User: The target is a DUF1440 domain-containing protein.

Target sequence: MSRVVYGAIAGLCATMAMTATMRALHSTLHHQDRYPLPPREITETLLPVSQRSAALATIISHFAYGAAAGAIFGALPRSTSGLVFGPSVWLASYLGWIPGAAILKPATQHPHQRNALMMAAHLVWGGCLVWGIRELEASAASAFSSGPLKDRQEGRLQ

Starting minibinder sequence: EQFTLLFAQLTILAIMVVYGRANGDPELVEAAEEEALRVAEAAGPVEESLALFQENVEDLEFMYEMLLEEYEEAEEEEGGEGEDN

Predicted complex (target, then binder):
Amino acid sequence: MSRVVYGAIAGLCATMAMTATMRALHSTLHHQDRYPLPPREITETLLPVSQRSAALATIISHFAYGAAAGAIFGALPRSTSGLVFGPSVWLASYLGWIPGAAILKPATQHPHQRNALMMAAHLVWGGCLVWGIRELEASAASAFSSGPLKDRQEGRLQ
Amino acid sequence: EQFTLLFAQLTILAIMVVYGRANGDPELVEAAEEEALRVAEAAGPVEESLALFQENVEDLEFMYEMLLEEYEEAEEEEGGEGEDN
Repeated sequence: MSRVVYGAIAGLCATMAMTATMRALHSTLHHQDRYPLPPREITETLLPVSQRSAALATIISHFAYGAAAGAIFGALPRSTSGLVFGPSVWLASYLGWIPGAAILKPATQHPHQRNALMMAAHLVWGGCLVWGIRELEASAASAFSSGPLKDRQEGRLQ
Repeated sequence: EQFTLLFAQLTILAIMVVYGRANGDPELVEAAEEEALRVAEAAGPVEESLALFQENVEDLEFMYEMLLEEYEEAEEEEGGEGEDN
């Protein structure tokens, strides 16, 4: 099994951990930094299908991006630091957010709070990525036959 | 030691639940929830695995709702078509 495949799987998992971290940190800040939000129940019912499809596509893309970045990490030399790689992925994303963050920087704390959340999330992502790859390699070495269908299928095709 | 594979499966299934709920597809939601139970039973710690699955669903529902809010805000900036009268 190539380390690229392990990287993709671990990247998917790391992305879920990153999402959980973002929710946890946002909930803490949201309680203390109240700001007006549209009624979600009404919005979900009235949103055009294209907005709902866009939100779902973004979630899927978020996980695809994480899996792809993890696969790239798996293709890099084993000496590559996940703790360096995670922030590097964030910097690439942050460069995409810099124009958006500069659209209007009113006296709100959203750009600074988003940066803190994104830094924390990508550190979690990088750590989970490395841990996930190592755990998959260890599991393959000791108990190969009981993995998920995706991993077994790819392993057999090689 | 197969936690990463388990968690990957529970993540994919949680995405399917959120997708099915957002599109009104209860058959997809039921299928994803049934598969999560099978995966949890195969892993052994059923209650812990199902709790992870449910947390993944909740985290993804949160992300879905946040994205909807951002798209609503973006449309208001774009042309004011969502402008209240």

All structures and outcomes here are computed predictions, not measurements.

What does L68E do to the binder?

Reply: L68, in binder helix 3, rests against target L47 and A55. The mutation is predicted to be neutral, so the starting design remains the reference, the best design so far. E68 only grazes A55, and a few contacts elsewhere drop out, which suggests that the leucine's packing contributes little.

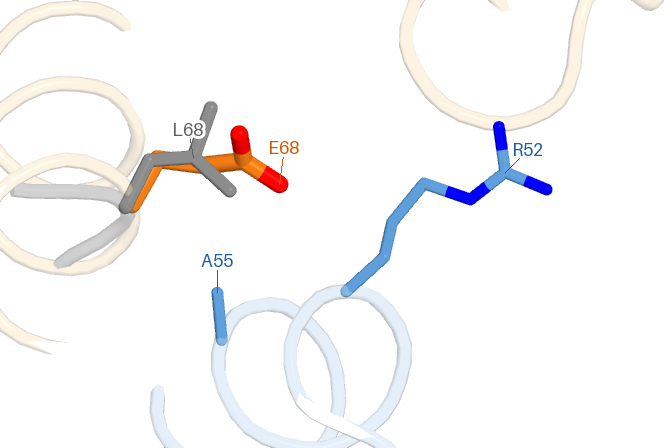
L68E with target R52 and A55, the old binder overlaid on the new pose, showing the old side chain in gray, the new one in orange and target residues in blue. These views use one predicted model apiece and draw its polar contacts as dashes; the discussion ignores those that don't recur across predictions.

User: What about E55N?

Reply: E55 is in helix 3 and has no stable contact with the target. Predicted binding is unchanged, and the reference stays. N55 makes no stable contact either. The salt bridges from binder E58 and E65 to target R23 and R40 disappear, apparently at little cost.

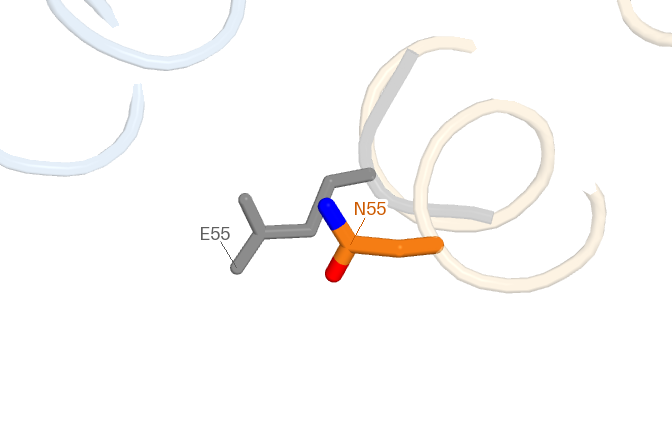
E55N, with no target residue near enough to draw.

User: How does F62W fare?

Reply: F62, in helix 3, lies against target R23 and H26. This mutation is predicted to improve binding, and the variant becomes the reference. W62 keeps those partners and also reaches target M22, so the larger ring probably covers more of that helix. The pose shifts too, bringing binder L67 to target L37 and moving binder L68 from target L47 to Q51, while binder E65 loses its salt bridge. The benefit may therefore not be purely local.

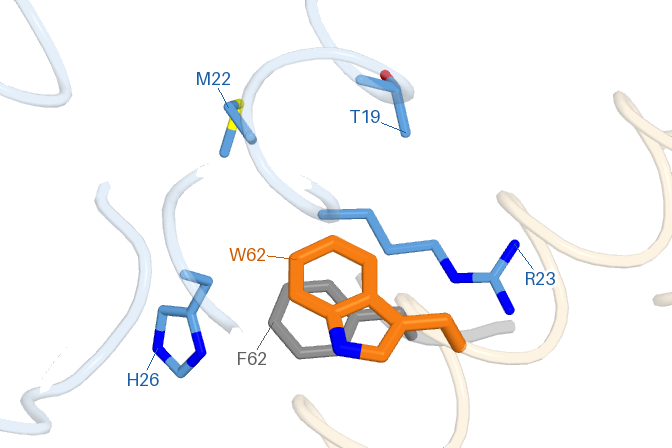
F62W with target T19, M22, R23 and H26.

User: And Q2S on that background?

Reply: Q2, in the binder's N-terminal loop, touches target S139 and has a backbone hydrogen bond with target E135. The change is predicted to be strongly beneficial, so the reference now carries F62W+Q2S. S2 gives up S139 and hydrogen-bonds to E135 through its side chain. A short serine may place its hydroxyl against the carboxylate with less flexibility to lose than glutamine has.

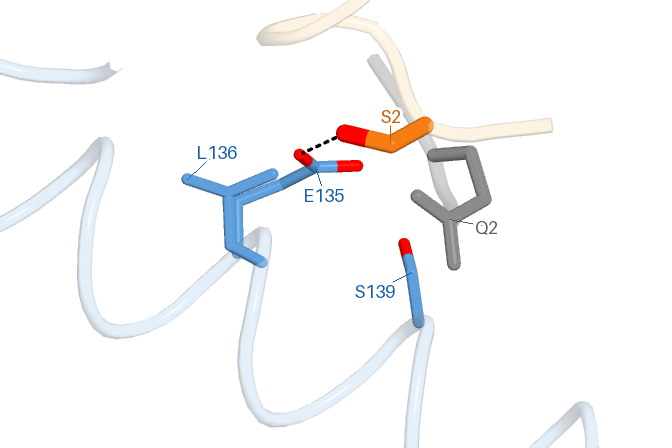
Q2S with target E135, L136 and S139.

User: What happens with L5F?

Reply: L5, early in helix 1, nestles against target I9 and L136. The prediction is neutral, and leucine stays. F5 only brushes those residues, so a larger hydrophobic side chain does not seem to buy closer packing here.

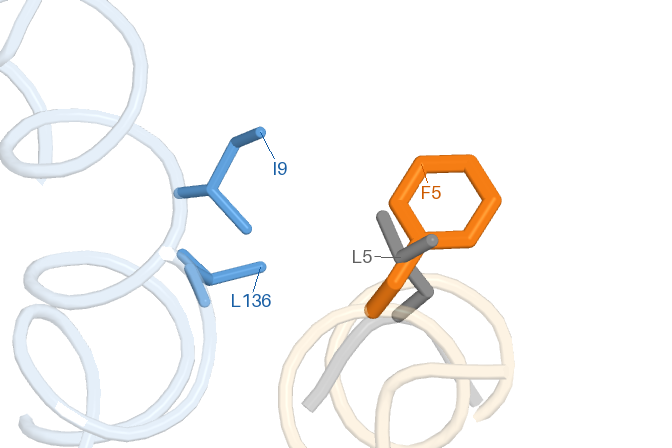
L5F with target I9 and L136.

User: What about Y19V+E75L?

Reply: Y19 in helix 1 contacts target L56, and E75 in helix 3 hydrogen-bonds to target Q51. Together the mutations are predicted to be neutral, and neither is kept. V19 still reaches L56, while L75 trades the hydrogen bond for packing against Q51. Keeping the same partners may be enough, although opposing effects could cancel.

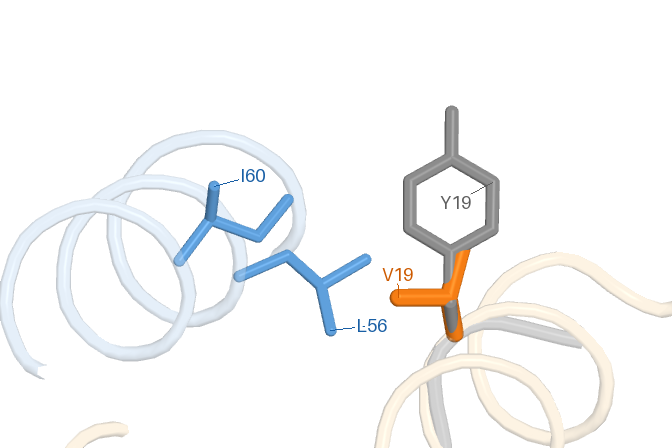
Y19V with target L56 and I60.

User: What is the effect of N56M?

Reply: Binder N56, in helix 3, sits against target M16. Modelled binding stays about level, so the reference holds. M56 meets the same residue, and binder L68 regains target L47. Methionine looks like a natural match for a nonpolar neighbor, but it finds no additional partner, which may be why nothing is gained.

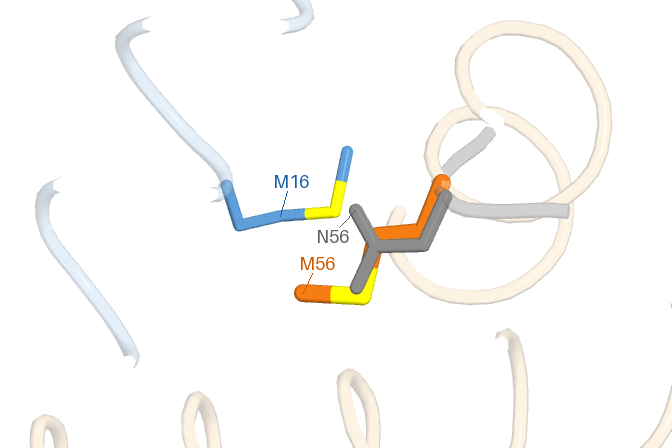
N56M with target M16.

User: And N23T?

Reply: Binder N23, in helix 1, has only glancing contact with target R52 and L56. This variant is predicted to be neutral and is set aside. T23 just skims L56, consistent with a peripheral position where either small polar residue serves.

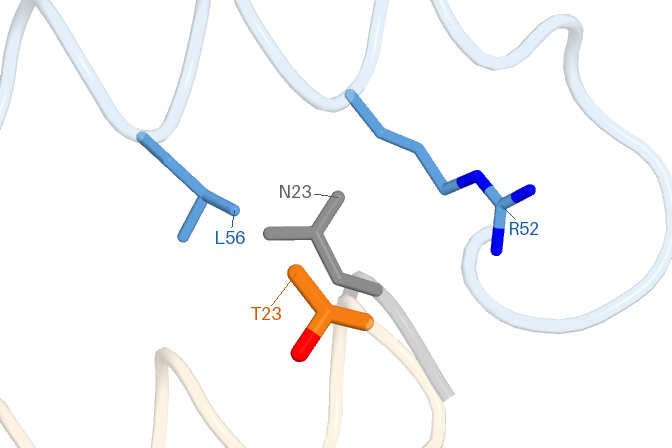
N23T with target R52 and L56.

User: How does D59L+Y71I compare with the reference?

Reply: Both are in helix 3. D59 contacts target M16 and A20 and forms a salt bridge with target R23, while Y71 lies over target A54 and A55 and hydrogen-bonds to T58. The pair makes no clear difference to predicted binding and is not carried forward. Those polar bonds vanish, but L59 adds target T19 and I71 adds target Q51. Extra packing may offset the loss, though binder L5 also loses its contacts and the individual effects cannot be separated.

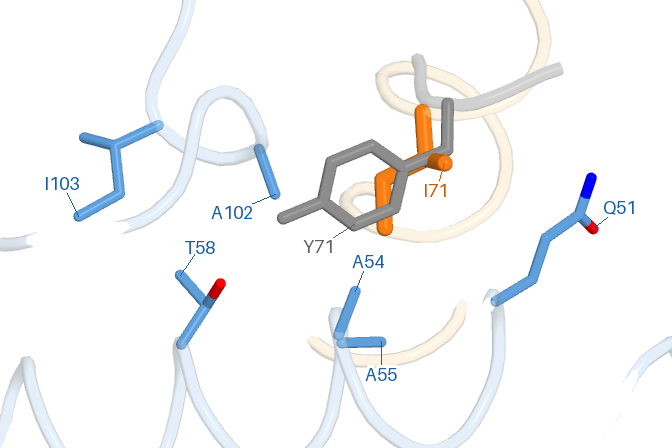
Y71I with target Q51, A54, A55, T58, A102 and I103.

User: What does W62D do?

Reply: W62 spans target M22, R23 and H26. Aspartate is predicted to impair binding, so the reference keeps tryptophan. D62 forms a salt bridge with R23 but loses M22 and H26. Even with another new bridge, from binder E69 to target R34, charge pairing apparently cannot replace a broad aromatic surface.

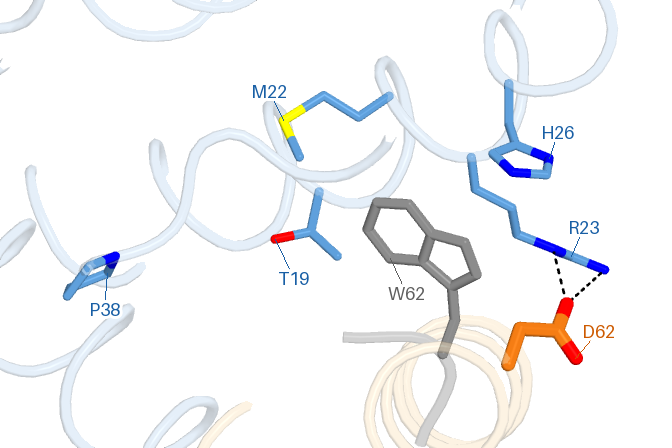
W62D with target T19, M22, R23, H26 and P38.

User: What about E58P+E75D?

Reply: In helix 3, E58 forms a salt bridge with target R23, and E75 hydrogen-bonds to target Q51. The combination is predicted to be neutral, leaving the reference as it is. P58 hardly reaches R23, whereas D75 keeps the Q51 bond and gains a salt bridge to target R40. Proline usually strains a helix, so this bridge and several new contacts elsewhere may be masking a cost.

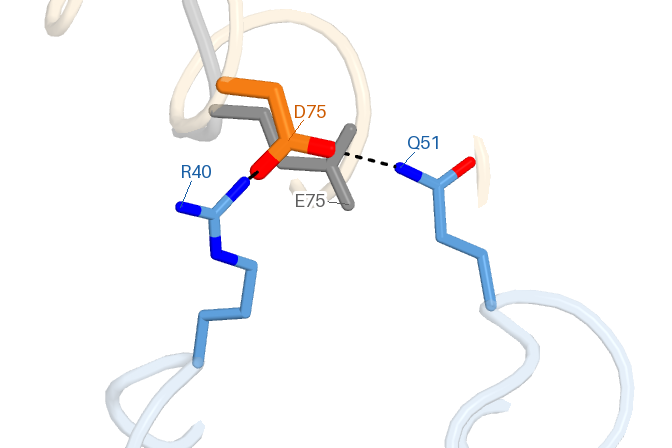
E75D with target R40 and Q51, the old binder overlaid on the new pose.

User: How does N56K turn out?

Reply: The reference still has N56 against target M16. Lysine leaves predicted binding much the same and is not adopted. K56 also touches M16, plausibly through the nonpolar stretch of its side chain. Changes elsewhere, including a salt bridge from binder E61 to target R40, bring no net advantage.

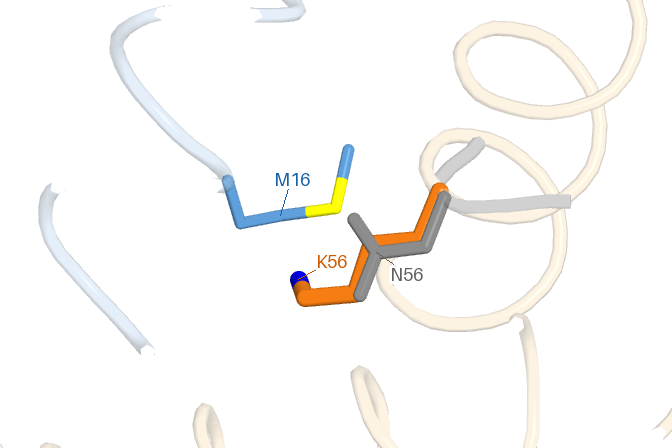
N56K with target M16.

User: And N56L?

Reply: This replaces the same asparagine beside target M16. It too is predicted to be neutral, so N56 remains. Leucine preserves the contact, as methionine and lysine do, suggesting that the position is fairly indifferent to polarity.

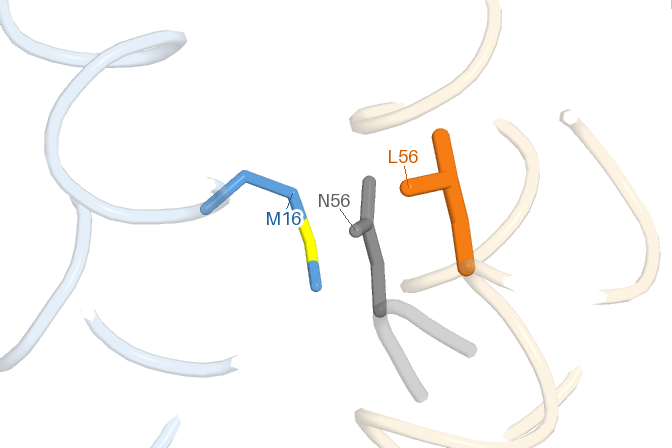
N56L with target M16.

User: What does V57I change?

Reply: V57, in helix 3, makes no lasting contact with the target. The predicted effect is neutral, and valine is retained. I57 does not engage the target either, so its extra carbon probably has nothing to add to the interface.

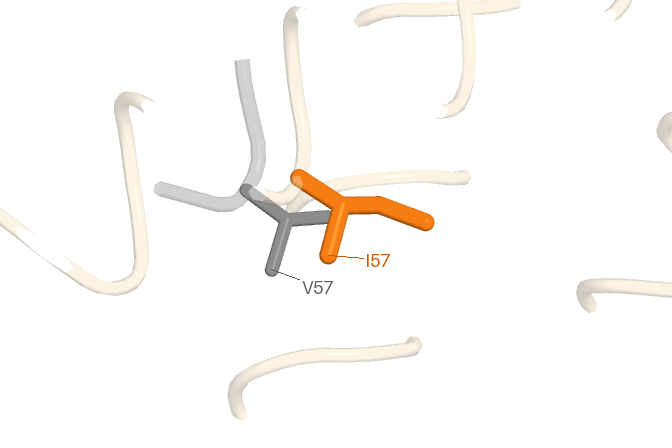
V57I, with no target residue near enough to draw.

User: What about E1S+E70D?

Reply: Neither E1, in the N-terminal loop, nor E70, in helix 3, contacts the target consistently. The pair is predicted to be beneficial and joins the reference. S1 lightly touches target E135, while D70 still has no stable partner. Removing a negative charge near E135 might ease repulsion, but the contacts do not really explain the gain, and neither mutation can be credited alone.

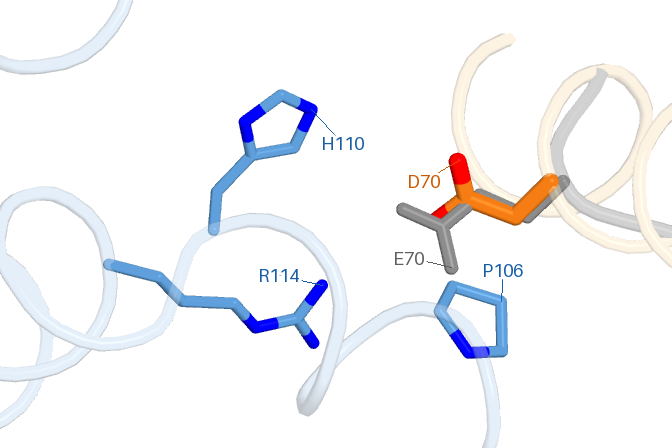
E70D with target P106, H110 and R114.

User: Which design is best overall?

Reply: The variant carrying E1S+Q2S+F62W+E70D, which is predicted to bind far better than the start and has a confidently modelled interface.

Final sequence: SSFTLLFAQLTILAIMVVYGRANGDPELVEAAEEEALRVAEAAGPVEESLALFQENVEDLEWMYEMLLEDYEEAEEEEGGEGEDN

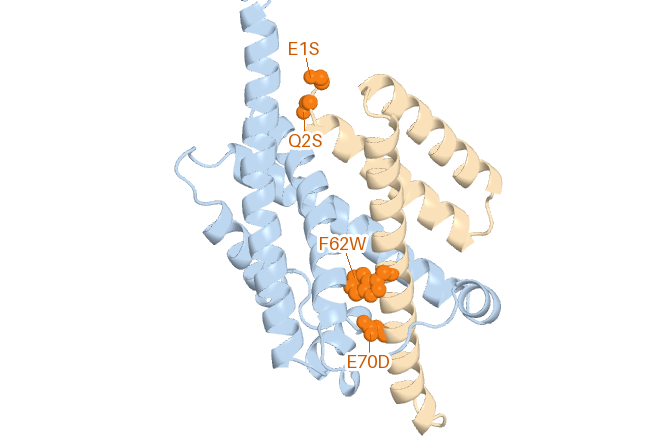
The whole final complex, with the target in pale blue, the binder in pale orange and the side chains that differ from the start as orange spheres.

User: What does this target want from a binder?

Reply: The predictions favor a small hydrogen-bonding side chain at binder position 2 and a large aromatic one at 62. S2 joins binder F3 and T4 in bonding to target E135, while W62 covers target M22, R23 and H26. At 62, tryptophan ranks above both phenylalanine and aspartate.

The rest of the modelled interface is largely nonpolar packing by two binder helices. In helix 1, F3 meets target W131, and F7, T11, I12 and I15 cover target L12, C13, M16 and F63. In helix 3, L60 meets target M16 and F63, and M63, Y64 and L67 gather around target I59. No variant alters these positions, so the case for hydrophobic or compact uncharged residues there rests on contacts alone.

Binder position 56 accepts polar, nonpolar and positively charged side chains, and 5, 23, 55, 57 and 68 each tolerate the substitution tried. Positions 19, 58, 59, 71 and 75 look tolerant in paired mutations, and S1 and D70 are favored as a pair.

The main thing to avoid is trading aromatic coverage at 62 for a short acidic side chain, even one that pairs with target R23. In these predictions, an added salt bridge or a more hydrophobic residue does not by itself make a better design.